# Shaping a nanobody against a molybdopterin synthase sulfur carrier

The target is the sulfur carrier subunit of molybdopterin synthase from Sphingomonadales, a small protein that supplies sulfur for making the molybdenum cofactor. The site spans several strands, their neighbouring loops and a small part of a helix.

Target sequence: MAIVDLVYFGHLREALGRDGERIDTPSHVLTIEDLLDWLAERGEPYHRLLADRGRVRAAVDRQHAGPDDSFFGAQEVALFPPPGAA

Starting nanobody: QVQLQESGGGLVQAGGSLRLSCAASGSISGIFEMDWDRQAPGKQRELVATISSGGKTYYADSVKGRFTISRDNAKNTVYLQMNSLKPEDTAVYYCNAIDLLASRDVLDYWGQGTQVTVSS

This is the structural model for those sequences.
């Protein structure tokens, strides 16, 4: 129904081998946590990269989004690694 | 490249207040997100508060209603006002900055940390 652009940053982009993807999410996938669970169900490499919430952060239309925040109606959801990798 | 320096930490009694500052060596107005993280002895680093370039804020549940993050772009400084402090707030507090580039690279910058100790 609603189409959103996923954008991958940093090592997520490298490990997935793509800059992003256009997705059409099921109606029950509403929050960032739902989205990450749904993507991780694809298996590897999505599962190892996205199943642990401490290894990924999100932004909805370039605003920080927590796991309980909705991305419904967004044009873009960015996924990026948390700070402190240095 | 942006360098960050925290200040304002110290020893305070429970129920007291402290204001942390994070001074940046360059402009922070275009930085995607500025954060305060903390790390208590023997624990993993945790996110405390965020402020985006557009001013939207996010707070960890443990600090909601007690801490306020703000930024002064003219001074290239981010603040964390900490009220109603509890002993469990004792930690080293780190300022960091995250920028998400059009190239899909992530730039992150860290300060050295400032110690906050809350006594009972």

All structures and outcomes here are computed predictions, and none has been measured. Numbering runs sequentially along each chain, without an antibody scheme. Each candidate is made from, and compared with, the best design so far, called the template.

## Across the binder's three loops

The starting nanobody has no reliable position on the target, so its contacts are unknown. What happens if we mutate its Glu33 to Arg in CDR1, Tyr58 to Phe in CDR2, and Asn96 to Gly and Asp105 to Leu in CDR3?

Predicted binding is reduced. The position remains uncertain, leaving no contacts to explain the loss.

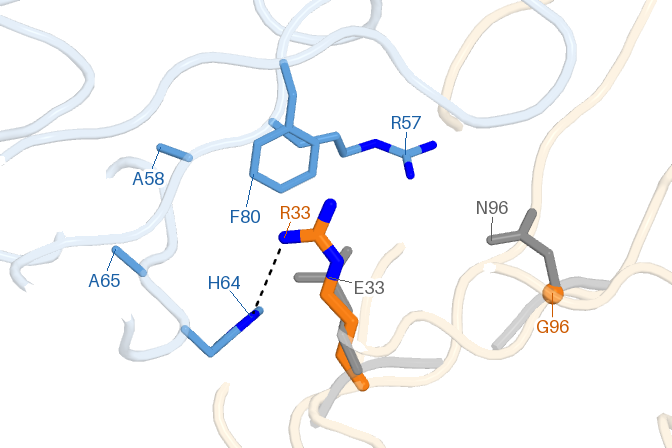
Glu33 to Arg and Asn96 to Gly near target Arg57, His64 and Phe80, with the old binder laid onto the new pose, old side chains in gray, new ones in orange and target residues in blue. Here and below, any dashes link polar atoms that lie close in one sampled model; a bond that most other predictions lack is treated as absent in the text.

What about Gly54 to Asp and Tyr58 to Asp in CDR2, with Ile98 to Val and Asp108 to Asn in CDR3?

Predicted binding is essentially unchanged. With a more acidic CDR2 the binder still cannot be placed, and the starting design remains the template.

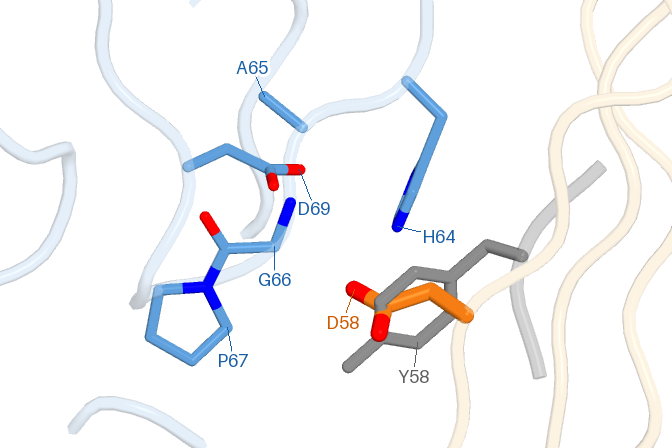
Tyr58 to Asp near target His64, Gly66 and Asp69.

How does the binder respond to Ser52 to Arg and Lys56 to Ile in CDR2, plus Leu100 to Val and Leu101 to Tyr in CDR3?

This candidate is less likely to bind, by the model. Again there is no trustworthy complex from which to read a cause.

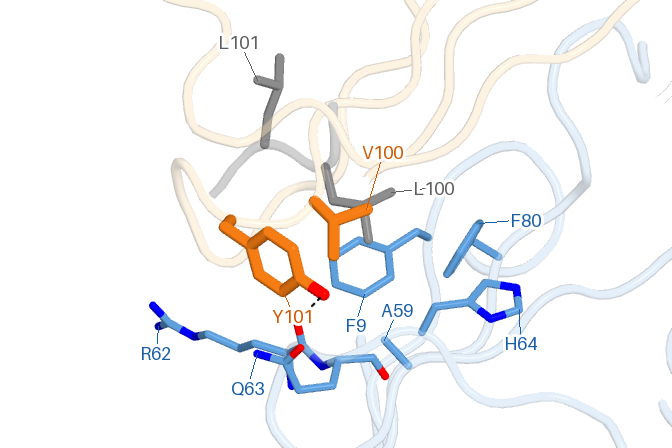
Leu100 to Val and Leu101 to Tyr near target Phe9, Arg62 and Phe80.

What if the only mutation is Glu33 to Ala, trimming a long CDR1 acid to a methyl group?

This is expected to enhance affinity, and the candidate becomes the template. The nanobody now takes a definite position, although Ala33 makes no consistent contact itself. The long glutamate may have fitted poorly near target Arg57 and His64, keeping neighbouring binder residues from settling.

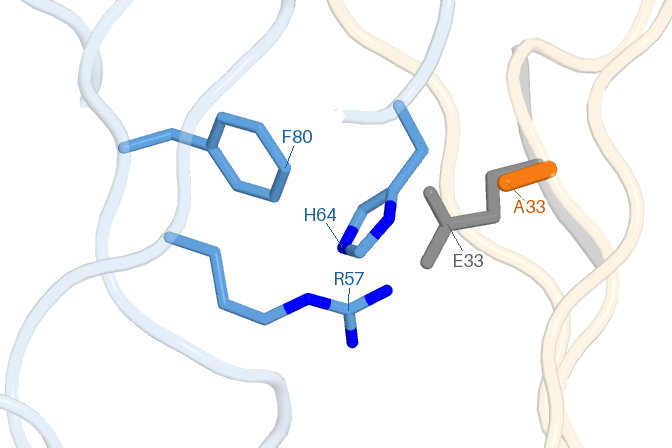
Glu33 to Ala near target Arg57, His64 and Phe80.

## Around the target's Phe9 and Phe80

In the template's CDR3, Leu100 rests against target Phe9 and Phe80, and Leu101 grazes Phe9. Binder Arg104 lies along target Val7, Phe9 and Arg13 and shares a backbone hydrogen bond with Gly10, while binder Asp105 forms a salt bridge with target Arg13. What follows from Leu100 to Phe, Leu101 to Val, Arg104 to His and Asp105 to Gln?

The result is a large predicted loss, and the binder's position becomes uncertain again. Removing the salt bridge and reshaping the nonpolar contacts are both plausible causes, but they cannot be separated here.

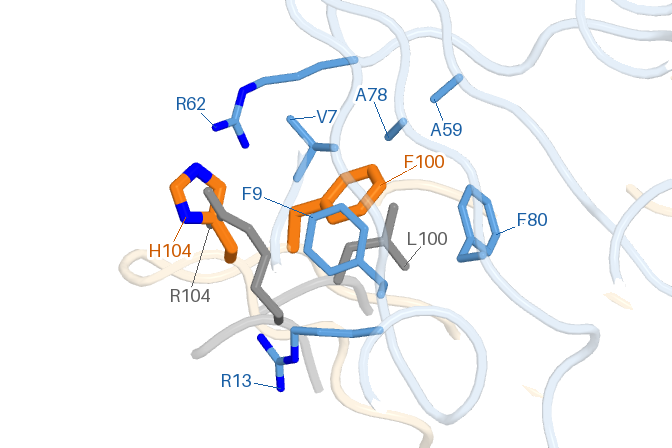
Arg104 to His and Leu100 to Phe near target Val7, Phe9, Arg13 and Phe80.

Phe32 of CDR1 nestles among target Ala59, Arg62, Gln63, His64 and Phe80. What does Phe32 to Arg do?

Predicted binding is sharply reduced, and no dependable complex remains. The ring probably supplies a flat, nonpolar surface that arginine cannot match, and the new positive charge may be repelled by target Arg62.

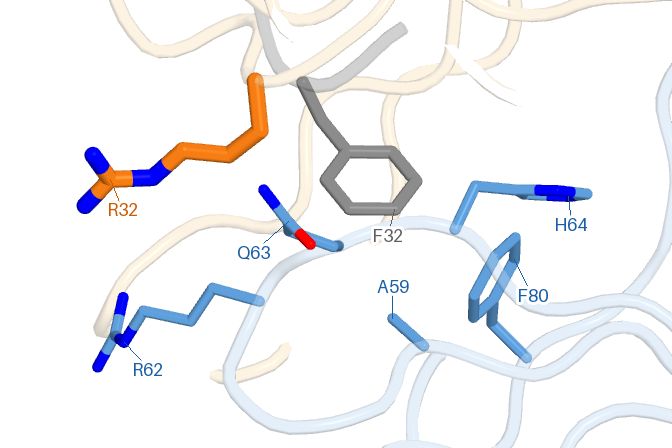
Phe32 to Arg among target Ala59, Arg62, Gln63, His64 and Phe80.

Binder Asp35 in CDR1 forms a salt bridge with target Arg57, and Thr50 in CDR2 leans on target His64. Suppose we make Asp35 to Trp and Thr50 to His, along with Leu100 to Ile and Arg104 to Ile at two positions that touch target Phe9. How does that fare?

It is expected to reduce affinity greatly, and the binder can no longer be placed. A charge pair is removed, two bulky rings are added and the CDR3 contacts are reshaped, so any of the four could be responsible.

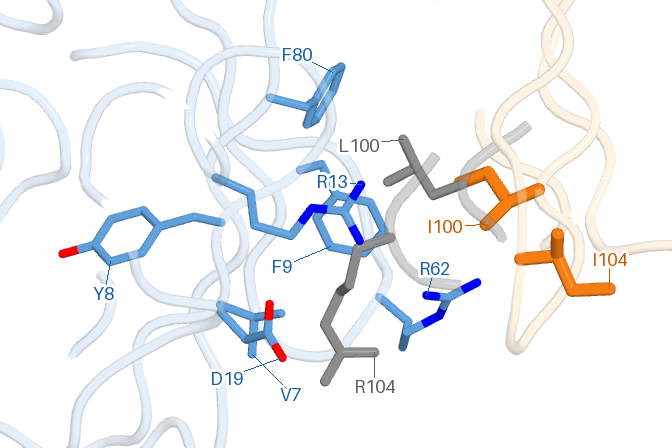
Arg104 to Ile and Leu100 to Ile, laid onto the earlier design's pose, near target Val7, Phe9, Arg13 and Phe80.

## The target's Arg57, His64 and proline-rich tail

Ser52 in CDR2 hydrogen bonds to the backbone of target His64, and Asp108 in CDR3 sits against target Pro83. What comes of Ser52 to Ala with Asp108 to Glu?

Predicted binding is improved, and both mutations join the template. Glu108 keeps the Pro83 contact and adds a hydrogen bond to the backbone of target Gly84, while Ala52 only brushes His64. Elsewhere, binder Tyr58 gains a hydrogen bond to target Asp69, and binder Phe32 loses touch with target Arg62. Glutamate's extra reach may explain the gain, though neither mutation is tested alone.

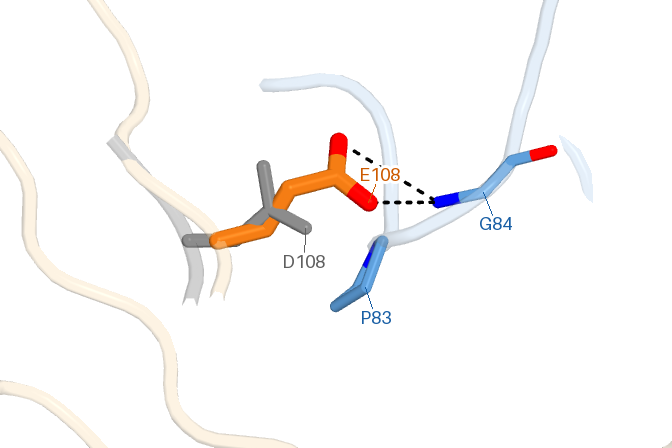
Asp108 to Glu beside target Pro83 and Gly84.

Binder Ala33 now lightly touches target Arg57 and His64. In CDR3, Asn96 and Ile98 both meet target Pro83, and Ala102 has no lasting contact. What is the effect of Ala33 to Asp, Asn96 to Ser, Ile98 to Leu and Ala102 to Pro?

There is a predicted gain, and all four are carried forward. Asp33 forms a salt bridge with target Arg57 and both touches and hydrogen bonds to His64. Leu98 spreads across target Phe80, Pro82 and Pro83. Ser96 stays on Pro83, Pro102 remains without a steady partner, and binder Phe32 regains target Arg62.

The new charge pair and wider nonpolar contact are likely contributors, though the credit belongs to the set. Asp33 also suggests that the original glutamate was hindered by its length more than its charge.

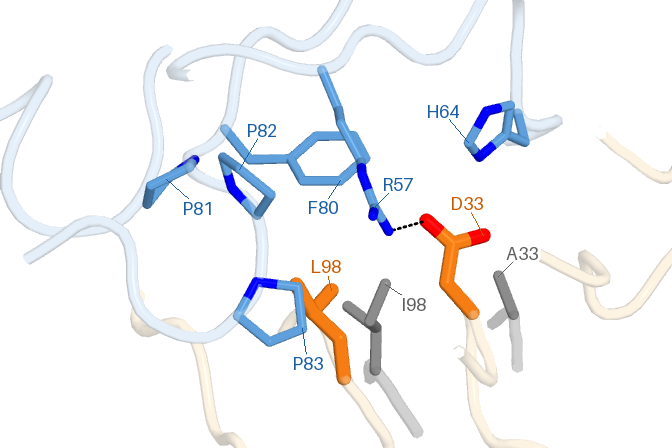
Ile98 to Leu and Ala33 to Asp with target Arg57, His64, Phe80, Pro82 and Pro83.

Binder Thr50 makes only glancing contact with target Arg57 and His64, as binder Leu101 does with target Phe9. Where do Thr50 to Glu and Leu101 to Ile lead?

The candidate is far less likely to bind, by the model, and has no settled position. One possibility is that glutamate crowds a region already served by the binder's Asp33 and Asp35, though the branching of Ile101 could also disturb CDR3.

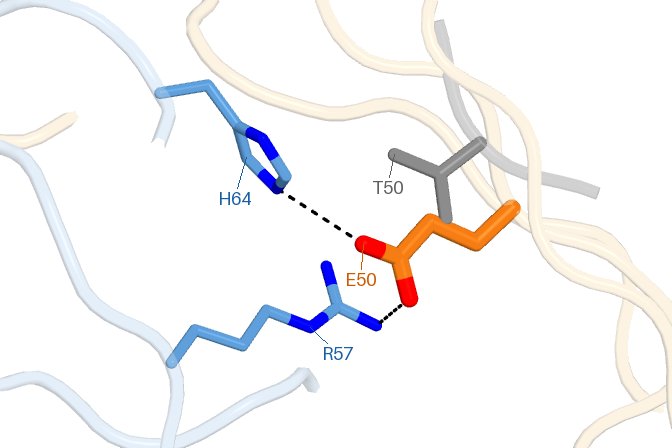
Thr50 to Glu near target Arg57 and His64.

Binder Asp35 pairs with target Arg57 and touches Pro83. Binder Tyr58 lies on target His64 and Gly66, hydrogen bonding to the Gly66 backbone and to Asp69. What happens with Asp35 to Glu and Tyr58 to Asn?

Predicted binding is greatly reduced, and the complex becomes too uncertain to read. Asparagine is probably too small to replace the ring, and the longer acid may misalign the salt bridge.

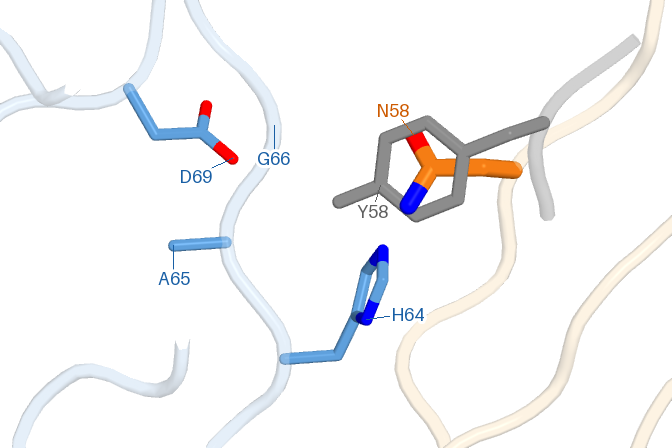
Tyr58 to Asn near target His64, Ala65, Gly66 and Asp69.

## Along the binder's CDR3

Binder Leu107 has no regular contact with the target. What does Leu107 to Pro do by itself?

It brings a large predicted loss and leaves the binder's placement unresolved. Contacts do not explain this, but proline restricts the backbone and may distort the loop in this template.

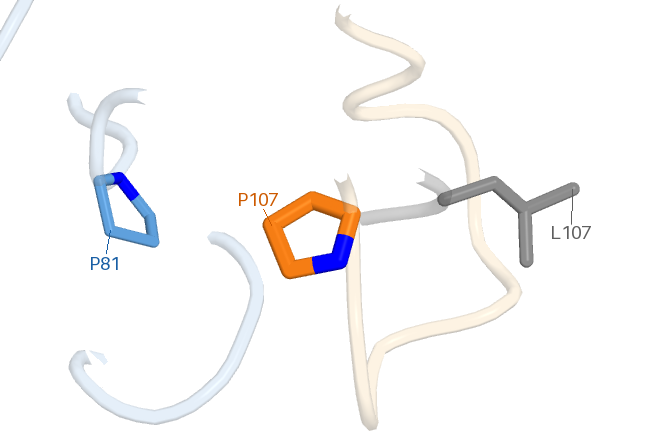
Leu107 to Pro, laid onto the earlier design's pose, near target Pro81.

Binder Leu100 still lies against target Phe9 and Phe80. How does Leu100 to Trp, a larger aromatic side chain, compare?

It is expected to reduce affinity steeply, and no reliable arrangement emerges. Both residues are hydrophobic, so the likely difficulty is size or shape: the double ring may not fit where leucine does.

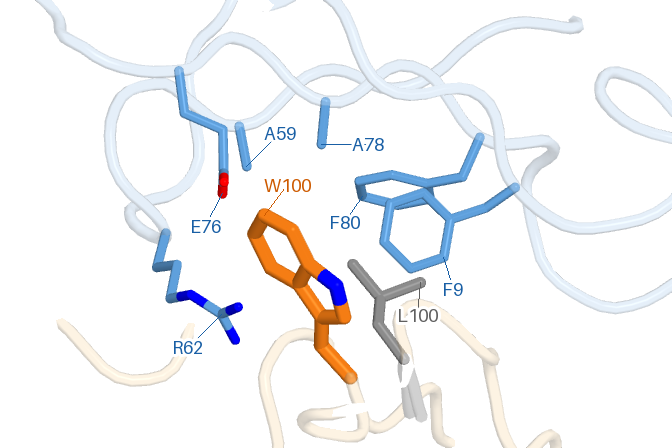
Leu100 to Trp near target Phe9, Ala59, Arg62 and Phe80.

Neither Asp99 nor Leu107 of the binder touches the target consistently. What if Asp99 to Glu and Leu107 to Pro are made together?

Predicted binding is improved, and this candidate becomes the template. Neither new residue gains a steady contact, so the cause may lie in the loop's own shape. Leu107 to Pro alone fares badly in the same background, so Glu99 appears to change how the proline is accommodated. Whether Glu99 would help alone is unknown.

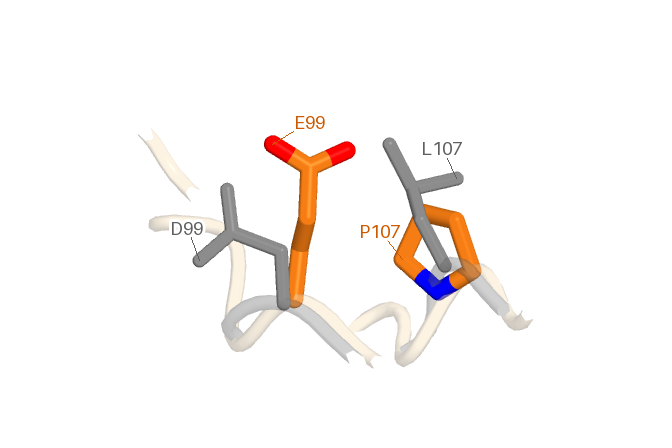
Asp99 to Glu and Leu107 to Pro, with no target residue close enough to be drawn.

Binder Val106 sits against target Phe9 and Pro81. What results from Val106 to Asp?

The binder is much less likely to bind, by the model, and loses its defined position. A charge against these nonpolar rings would probably have to shed water without gaining a partner.

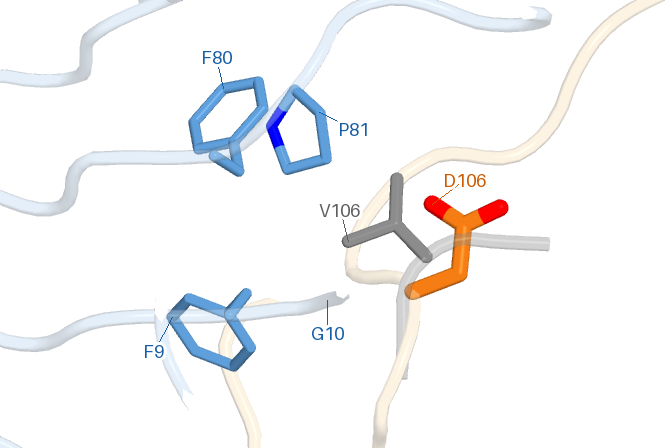
Val106 to Asp near target Phe9, Gly10, Phe80 and Pro81.

## The target's Arg57 and Gly66

In the template, Asp35 retains its salt bridge with target Arg57. Binder Tyr58 covers target His64 and Gly66 and hydrogen bonds to the Gly66 backbone. What do Asp35 to Ser and Tyr58 to Leu bring?

They bring a large predicted loss, although the binder can still be placed. Ser35 offers Arg57 a hydrogen bond in place of the salt bridge, and Leu58 keeps His64 but loses Gly66. Either weakened contact may account for the drop, and the template stands.

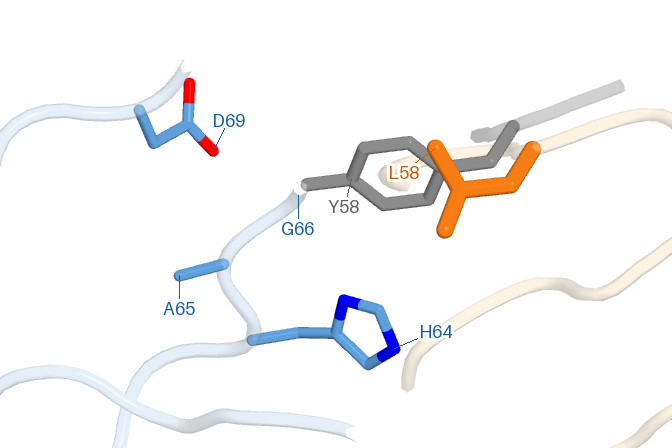
Tyr58 to Leu near target His64, Ala65, Gly66 and Asp69.

## The whole interface

The best design overall is the one completed by Asp99 to Glu and Leu107 to Pro. Relative to the start, it also carries Glu33 to Asp, Ser52 to Ala, Asn96 to Ser, Ile98 to Leu, Ala102 to Pro and Asp108 to Glu. Its predicted binding is greatly improved, and its interface is modelled with confidence.

Final sequence: QVQLQESGGGLVQAGGSLRLSCAASGSISGIFDMDWDRQAPGKQRELVATIASGGKTYYADSVKGRFTISRDNAKNTVYLQMNSLKPEDTAVYYCSALELLPSRDVPEYWGQGTQVTVSS

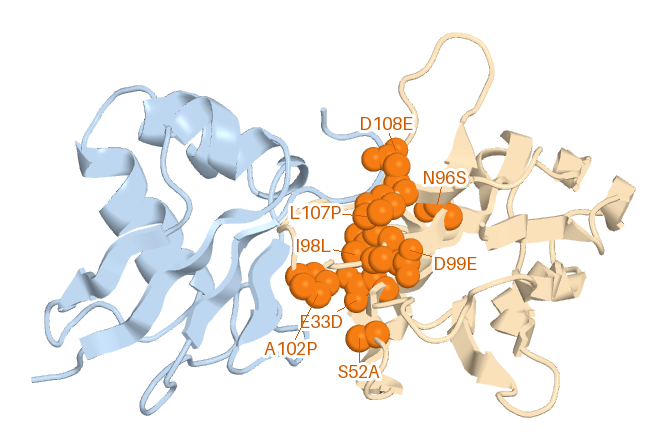
The final complex, with the target in pale blue, the binder in pale orange and side chains that differ from the start as orange spheres.

What does this target want from a binder? The predictions favor closely fitted nonpolar side chains over its Phe9, Phe80 and tail prolines: Phe32, Leu98, Leu100 and Val106 of the binder, with Ser96 and framework Trp110 also meeting target Pro83. They favor short acids at binder positions 33 and 35 facing target Arg57, and a tyrosine at 58 over target His64 and Gly66, with the binder's small Ala52 also against His64.

Around this core, binder Lys56 pairs with target Asp69, binder Glu108 reaches the backbone of target Gly84, and the backbone of binder Ser103 bonds to target Arg13. The binder's long Arg104 lies across target Val7, Phe9 and Arg13 and bonds to the backbones of Gly10 and Asp19.

Single mutations in the binder argue against arginine at 32, aspartate at 106, tryptophan at 100 and glutamate at 33. Combined mutations suggest, less firmly, keeping Asp35, Tyr58 and Arg104 and avoiding larger residues at 50. Proline at 107 is favored only alongside Glu99, so even loop positions without target contacts are best judged together.